Researcher: The target is a cytochrome b5 heme-binding domain-containing protein from Wickerhamomyces.

Target sequence: MTEQETSHTTTDSSSNSNSKFTPKIPVKLNPPDFTTKFSKTELLQYNGKSPEVDYKRYIAIKNHIFDVTSNEQMYGDGKSYSVFCGYDCSRALGLSSLKKQDIVDKCGQFDDYTERQWKVLNDWYLFFEKRYNIVGVLQDDTK

Starting minibinder: MTEKEYLKELFRIIKEIAEGGGDEEEIIAAKIFVEGAVQNSKKISKKDKKKILKALAKLAKAQ

Here is the predicted structure of the unmutated complex.
Amino acid sequence: MTEQETSHTTTDSSSNSNSKFTPKIPVKLNPPDFTTKFSKTELLQYNGKSPEVDYKRYIAIKNHIFDVTSNEQMYGDGKSYSVFCGYDCSRALGLSSLKKQDIVDKCGQFDDYTERQWKVLNDWYLFFEKRYNIVGVLQDDTK
Amino acid sequence: MTEKEYLKELFRIIKEIAEGGGDEEEIIAAKIFVEGAVQNSKKISKKDKKKILKALAKLAKAQ
């Protein structure tokens, strides 16, 4: 009964583009946490090397913080993507960059993004959203 | 990071997945990253772009 108003939203056509990111092995996800707030400074602790946060690994994408701790094969020490742990990687991921300049120095800058780079960033978000719990939101450092 | 170092890291991503028996999740991530790198880079030569995309395609087919 409560769905009568939403039955007019026919967005099935967009789900085809998302099927390539759907995990073949079902992933149990917690409800996303959109209320717990992290600063960029707090996020730095979640780089896999801090006993204070039980060595957790978090990556922020489009202001949502994903817990990637369990996937050491992709994000563990010495792995190519480990450099993203503890950071807001939106800029770097859209650029397919491993450079400190794009992870740290120019973090959050999108002035030079093309439509293609926004698509790459959005593909990363969809990939993460289907696989990792969202454990909070990135709240801007005070400028 | 130099262009040569960056290209080496792209091949390393592919090689690590192939050698570790990587699952489809790793292959999908590598596709997003490597195809994005090829599309975004003006510094990687056309020859090297062809090589890296061929390696990626071979990885996806084998796994």
């Amino acid at each position: 009964m409560t769905e009568q108003e939403t039955s007019h939203t026919t967005t099935d056509s967009s789900s085809n583009s998302n099927s390539k990111f759907t995990p073949k092995i079902p992933v149990k996800l917690n409800p996303p946490d959109f209320t717990t707030k992290f600063s960029k400074t707090e996020l730095l602790q979640y780089n896999g090397k801090s006993p204070e946060v039980d060595y957790k690994r978090y990556i922020a994408i489009k202001n949502h913080i994903f817990d990637v701790t369990s996937n050491e094969q992709m994000y563990g020490d010495g792995k190519s993507y480990s450099v993203f742990c503890g950071y807001d990687c939106s800029r770097a991921l859209g650029l397919s960059s491993l450079k400190k300049q794009d992870i740290v120095d120019k973090c959050g800058q999108f002035d030079d993004y093309t439509e293609r780079q926004w698509k790459v960033l959005n593909d990363w978000y969809l990939f993460f959203e289907k696989r990792y719990n969202i454990v909070g939101v990135l709240q801007d450092d005070t400028k | 990071m130099t262009e040569k170092e960056y290209l080496k890291e792209l091949f390393r991503i592919i090689k690590e997945i192939a050698e570790g028996g990587g699952d489809e999740e790793e292959i999908i991530a590598a596709k997003i990253f490597v195809e994005g790198a090829v599309q975004n880079s003006k510094k990687i030569s056309k020859k090297d772009k062809k090589k890296i995309l061929k390696a990626l395609a071979k990885l996806a087919k084998a796994q």

Modeller: All the structures and outcomes here are computed predictions, not measurements.

Researcher: The first round is A29N+A37K. The binder's Ala29 rests against the target's Trp124 and Phe127, and Ala37 makes a backbone hydrogen bond to the target's Ser96. What happens?

Modeller: The pair is predicted to diminish binding sharply. Asn29 also reaches the target's Met74 and Tyr81, and Lys37 keeps the bond, but the binder's first helix loses contacts. Larger side chains on the second helix may be levering it away.

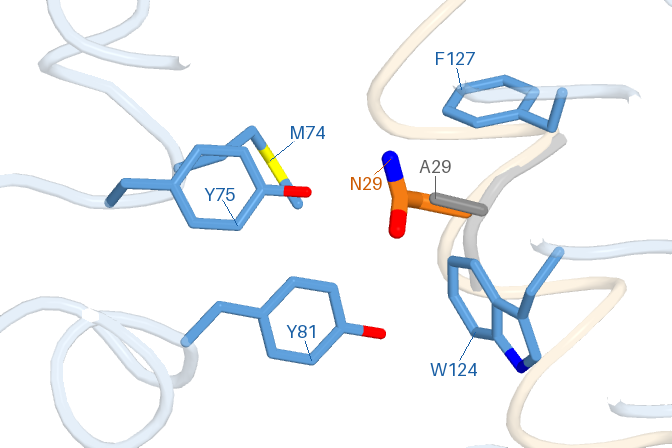
A29N near the target's Met74, Tyr81, Trp124 and Phe127, with the old side chain gray, the new one orange and target residues blue. The close-ups each come from a single predicted structure, whose polar contacts are dashed; the text counts only contacts that most of the models share.

Researcher: What about E16R+E24M? Glu16 only grazes the target's Gly78 to Ser80, and Glu24 lies against its Lys24.

Modeller: That is a poorer predicted binder. Arg16 just brushes the target's Gln73, Met24 stays on the lysine, and the binder's Glu25 loses several contacts. Both changes remove a negative charge near a target lysine, which may be the cost.

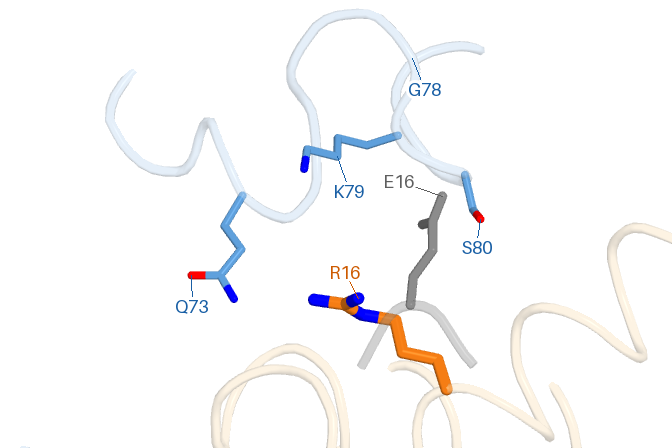
E16R with the target's Gln73, Gly78, Lys79 and Ser80.

Researcher: And Y6L+A30M? Tyr6 hydrogen-bonds to the backbone of the target's Ser96, while Ala30 hardly reaches its Tyr81.

Modeller: It is far inferior by the score, and the complex cannot be modelled reliably. Leucine lacks tyrosine's hydroxyl and methionine may not fit, but neither explanation can be checked.

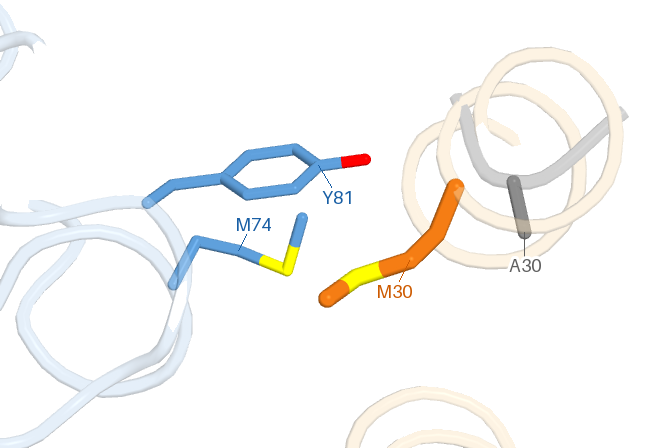
A30M beside the target's Met74 and Tyr81.

Researcher: Next is M1Q+G36K. Met1 leans on the target's Lys99, and Gly36 skims its Ser96 and Val120.

Modeller: This is computed to be very unfavorable, leaving the binder's placement uncertain. Possibly a lysine has no room where glycine lets the helix lie close.

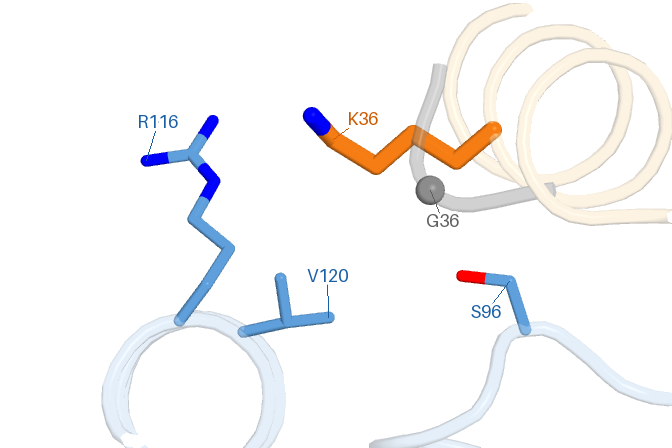
G36K among the target's Ser96, Arg116 and Val120.

Researcher: How does E24Y+I28D fare? Glu24 touches the target's Lys24, and Ile28 sits on its Phe21 and Phe127.

Modeller: It is expected to be a weaker binder. Tyr24 remains against the lysine and Asp28 forms a salt bridge to it, but the aromatic contacts go, along with Glu25's hydrogen bonds. An exposed charge pair probably cannot repay lost hydrophobic packing.

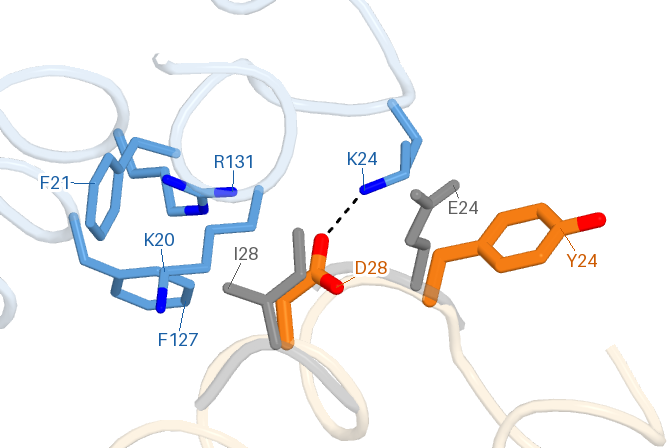
I28D+E24Y with the target's Phe21, Lys24 and Phe127.

Researcher: Then F33N+A37L. Phe33 nestles among the target's Tyr81, Trp124 and Ser96 to Leu98, and both it and Ala37 make backbone bonds to Ser96.

Modeller: Predicted binding is greatly diminished. Asn33 hydrogen-bonds to Tyr81 and touches Trp124 but leaves the loop, which Leu37 scarcely reaches. A small polar group likely underfills the space the ring occupied.

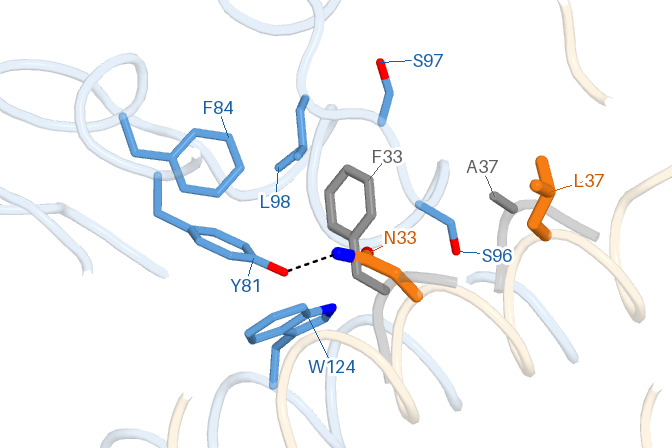
F33N+A37L with the target's Tyr81, Ser96, Leu98 and Trp124.

Researcher: What of E25D+E26M? Glu25 hydrogen-bonds to the target's Asn71 and Tyr132 and touches Met74, Phe127 and Arg131. Glu26 lies against the target's Gln73 and Met74, hydrogen-bonding to the former.

Modeller: These are predicted to boost binding, so this becomes the parent sequence. Asp25 gives up the hydrogen bonds but stays on Phe127 and gains a salt bridge to Arg131, while Met26 covers Gln73 and Met74. The shorter acid may meet the arginine better, and methionine may suit its nonpolar neighbor, though the credit cannot be divided.

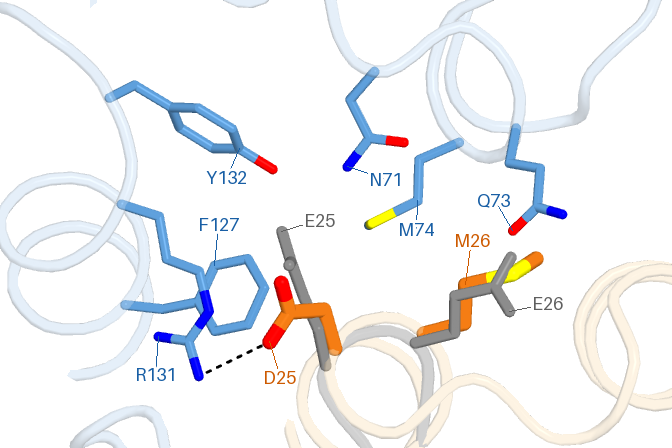
E25D+E26M with the target's Gln73, Met74, Phe127 and Arg131.

Researcher: From that parent, D23H+D25F? Asp23, in a binder loop, grazes the target's Gln73, and Asp25 pairs with its Arg131.

Modeller: The result is a much poorer predicted binder. His23 hydrogen-bonds to Gln73 and Phe25 meets the target's Asn71, Met74 and Phe127, but the salt bridge disappears and the binder's Met26 loses its packing. The ring may displace Met26 as well as removing a useful charge.

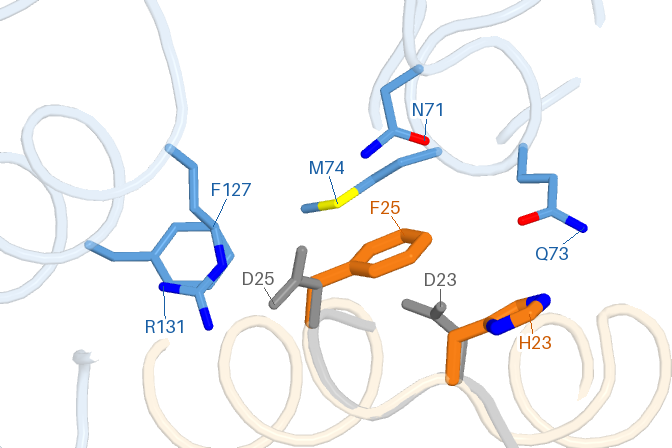
D25F+D23H with the target's Asn71, Gln73, Met74, Phe127 and Arg131.

Researcher: Consider R12Y+E16W. Arg12 hydrogen-bonds to the backbone of the target's Gly78. Glu16 now lies along its Lys79 and Ser80, hydrogen-bonding to the serine.

Modeller: That is computed to be strongly unfavorable, with no trustworthy arrangement of the complex. Bulky aromatics presumably suit this polar edge poorly.

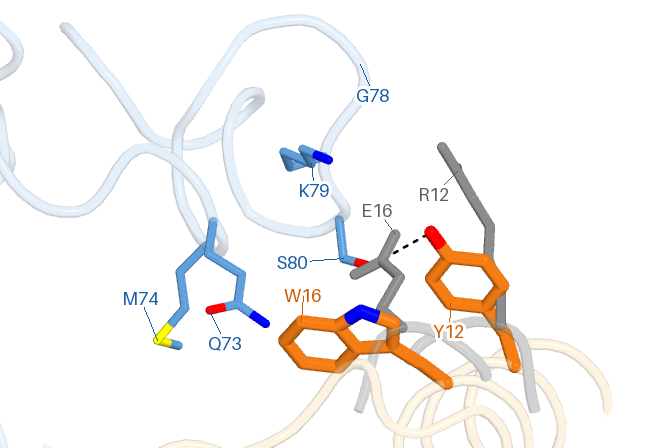
E16W+R12Y beside the target's Gly78, Lys79 and Ser80.

Researcher: And E24D+M26G? Glu24 contacts the target's Lys24, and Met26 its Gln73 and Met74.

Modeller: This one is inferior by the score. Asp24 makes a salt bridge with the lysine, but Gly26 hardly reaches Met74. Losing methionine's packing, with a glycine that tends to loosen helices, probably outweighs the gain.

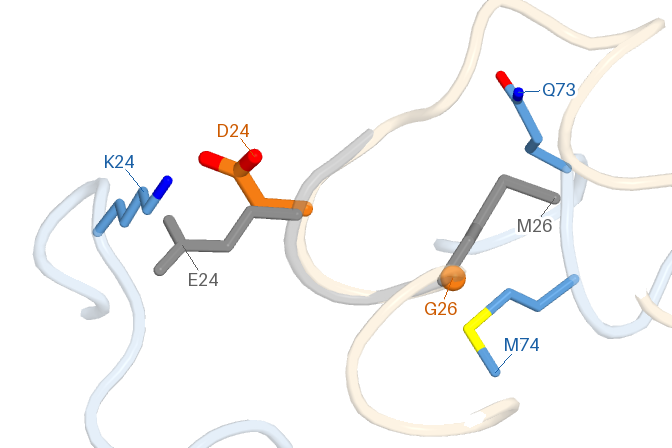
E24D+M26G with the target's Lys24, Gln73 and Met74.

Researcher: How about R12D+I32M? Arg12 bonds to the target's Gly78 backbone, and Ile32 fits against its Phe21, Asp123, Trp124 and Phe127.

Modeller: A weaker binder is expected. Met32 keeps the same partners, whereas Asp12 loses the bond and only skims the target's Ser80. I suspect position 12, since a short acid cannot donate a hydrogen bond to a backbone carbonyl.

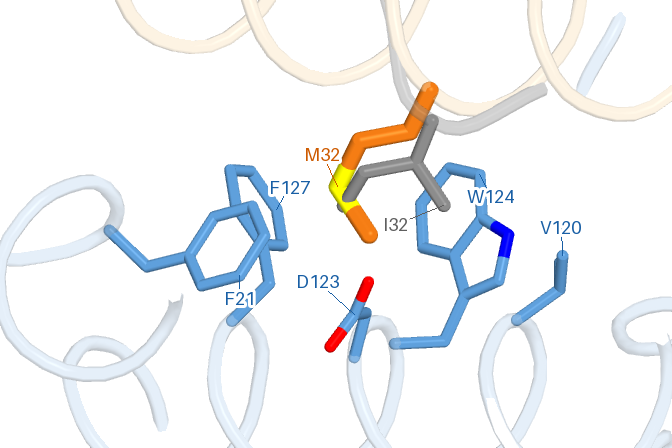
I32M among the target's Phe21, Asp123, Trp124 and Phe127.

Researcher: Now E9W+A37G. Glu9 rests on the target's Leu98, and Ala37 has its backbone bond to Ser96.

Modeller: They are predicted to diminish binding. Trp9 stays on Leu98 and the binder's Glu5 gains a salt bridge to the target's Lys99, but Gly37 and the binder's Tyr6 lose their bonds to Ser96. The bulky ring or the flexible glycine may shift the fit.

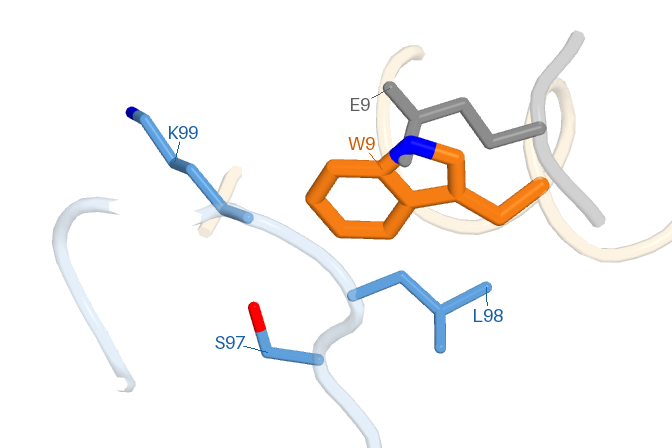
E9W beside the target's Ser97, Leu98 and Lys99.

Researcher: What does D25L+N40L do? Asp25 sits on the target's Phe127 and pairs with Arg131, and Asn40 touches its Gln117.

Modeller: It gives a far poorer predicted binder, whose position is too uncertain to read contacts from. Leucines can make neither salt bridges nor side-chain hydrogen bonds, a plausible handicap at these polar sites.

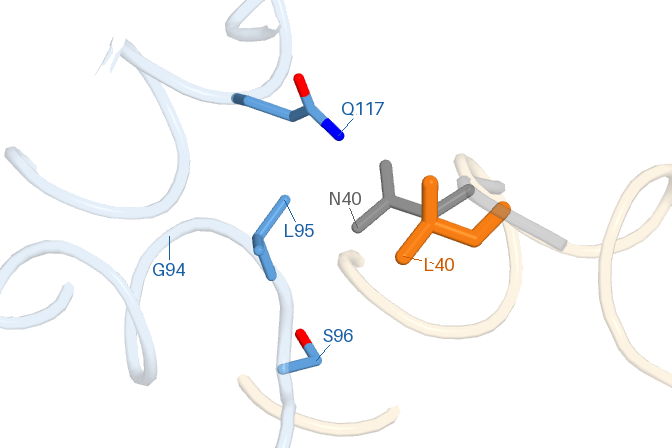
N40L near the target's Gly94, Leu95 and Gln117.

Researcher: And I28E+N40Q? Ile28 covers the target's Phe21 and Phe127, with Asn40 against its Gln117.

Modeller: The computed effect is highly unfavorable. Gln40 touches the target's Leu95 and bonds to its backbone, but Glu28 finds no lasting partner. As with aspartate there, an acid seems a poor substitute for hydrophobic contact with the rings.

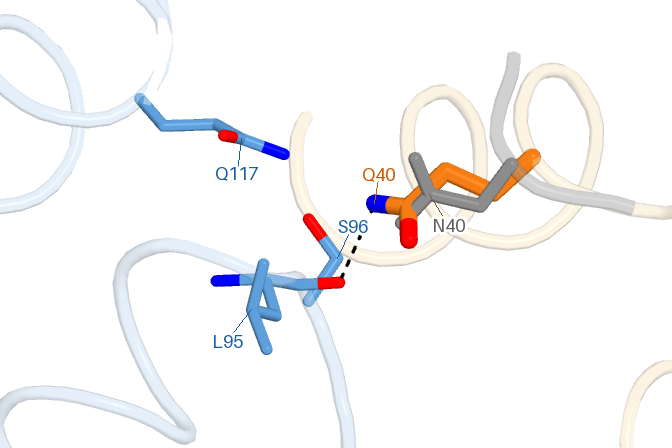
N40Q with the target's Leu95, Ser96 and Gln117, the old binder overlaid on the new pose.

Researcher: What about R12K+I32M? Again, Arg12 bonds to the target's Gly78, and Ile32 meets its Phe21, Asp123, Trp124 and Phe127.

Modeller: This is superior by the score and becomes the parent sequence. Both new residues keep those contacts, and the binder's Met1, Ile13 and Phe33 add the target's Leu98, Ser80 and Phe84, respectively. The design differs from R12D+I32M only at position 12, so lysine is favored over aspartate, probably as a long hydrogen-bond donor. Whether Lys12 or Met32 drives the gain over the previous parent is unresolved.

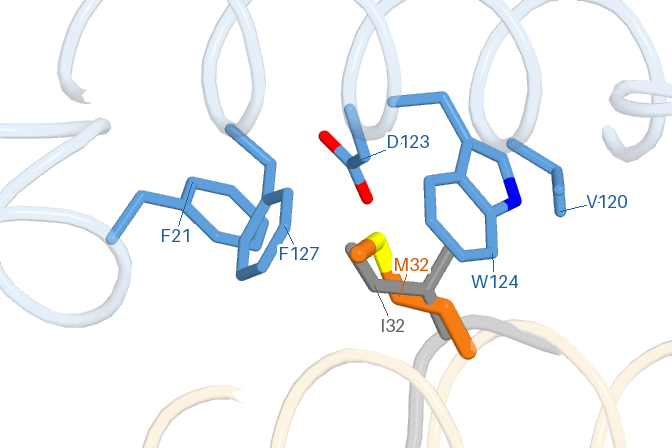
I32M against the target's Phe21, Asp123, Trp124 and Phe127.

Researcher: On that background, E16N+F33N? Glu16 holds the target's Lys79 and Ser80, and Phe33 spans its Tyr81, Phe84, Trp124 and Ser96 to Leu98.

Modeller: It is expected to be a much weaker binder. Asn16 has no consistent contact, and Asn33 keeps only Leu98 and a hydrogen bond to Tyr81. The binder's Met1 and Tyr6 lose contacts too. Both designs carrying F33N fall steeply, suggesting the ring is an anchor.

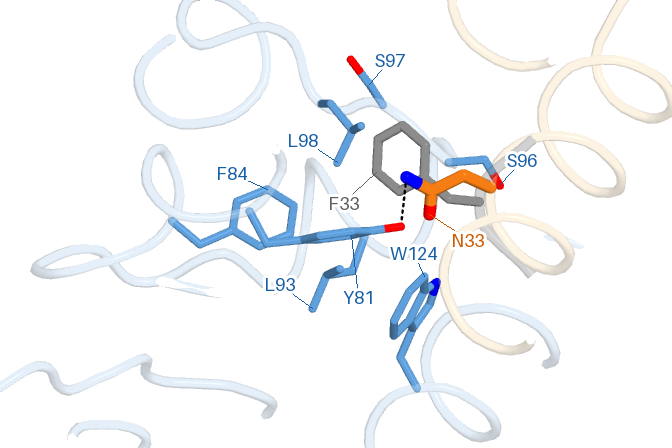
F33N among the target's Tyr81, Phe84, Leu98 and Trp124.

Researcher: Then M1F+I13V. Met1 lies on the target's Leu98 and Lys99, and Ile13 on its Ser80 and Tyr81.

Modeller: Binding is predicted to diminish considerably. Phe1 retains only Lys99, Val13 falls almost out of contact, and the binder's Tyr6 and Lys12 lose their hydrogen bonds. The first helix may need isoleucine's extra reach to sit properly, although Phe1 could also disturb it.

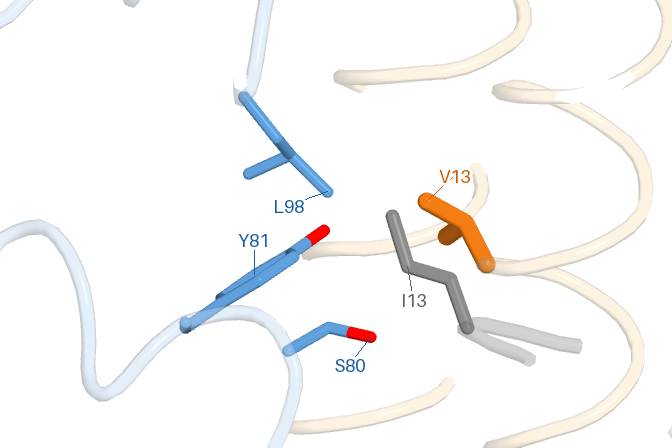
I13V with the target's Ser80, Tyr81 and Leu98.

Researcher: How does E9R+D23F compare? Glu9 touches the target's Leu98, and Asp23 brushes its Gln73.

Modeller: It is computed to be unfavorable. Arg9 still touches Leu98 and Phe23 has no stable partner. The binder's Glu24 loses a salt bridge to the target's Lys24, and Met1 and Met26 lose some packing. The contacts do not reveal which change is responsible.

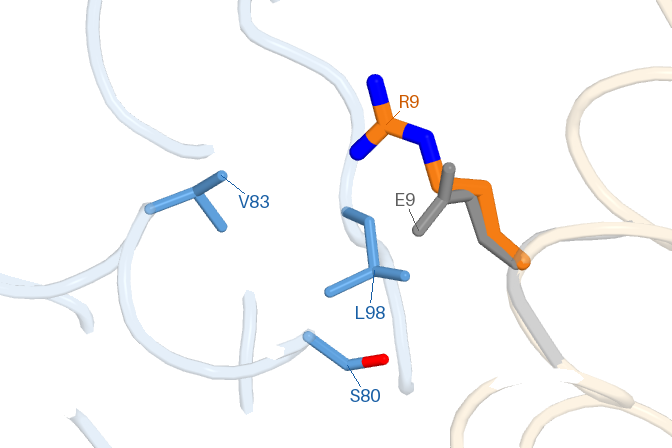
E9R near the target's Ser80, Val83 and Leu98.

Researcher: And A29P+N40D? Ala29 sits against the target's Tyr81, Trp124 and Phe127. Asn40 now hydrogen-bonds to its Arg116, Gln117 and Leu95 backbone.

Modeller: That is markedly inferior by the score. Pro29 trades Tyr81 for the target's Met74, and Asp40 keeps only Gln117. Proline may distort the helix, and aspartate lacks the amide donor that probably engages the backbone.

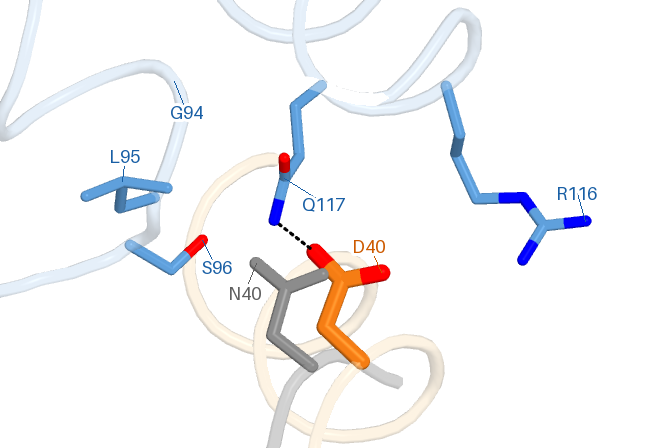
N40D with the target's Leu95, Arg116 and Gln117.

Researcher: Which design is best overall?

Modeller: The one carrying E25D+E26M and R12K+I32M. It is expected to be a much stronger binder than the start, and its interface is modelled with confidence.

Final sequence: MTEKEYLKELFKIIKEIAEGGGDEDMIIAAKMFVEGAVQNSKKISKKDKKKILKALAKLAKAQ

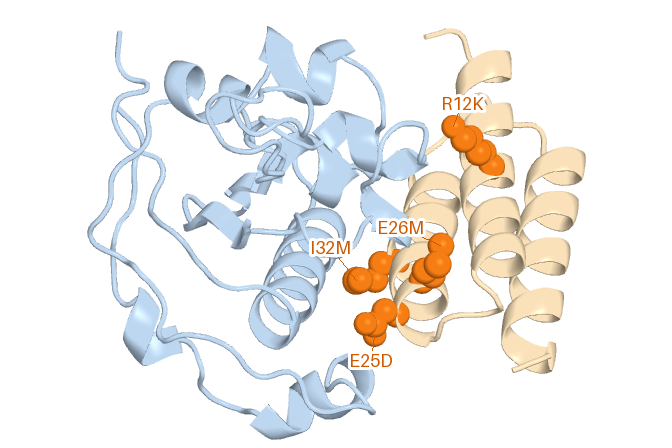
The final complex, with the target pale blue, the binder pale orange and side chains that differ from the start as orange spheres.

Researcher: So what does this target want from a binder?

Modeller: The predictions favor a hydrophobic face on the binder's second helix. Ile28 and Met32 cover the target's Phe21 and Phe127, a small Ala29 fits against its Trp124, and the Phe33 ring sits among its Tyr81, Phe84, Leu98 and Trp124. Beside these, Met26 covers the target's Met74, while Gly36 and Ala37 stay small near its Ser96.

Around that core, they favor matched polar groups: acidic Glu24 and Asp25 for the target's Lys24 and Arg131, and the Asn40 amide for its Leu95 backbone, Arg116 and Gln117. On the first helix, Tyr6, Lys12 and Glu16 hydrogen-bond to the target's Ser96, Gly78 and Ser80, respectively, and Ile13 packs against its Tyr81.

They disfavor polar or charged replacements in the core, bulky hydrophobic groups at the polar edges, and new glycine or proline in the second helix. Because the changes come in pairs, most of these single-position preferences remain inferences.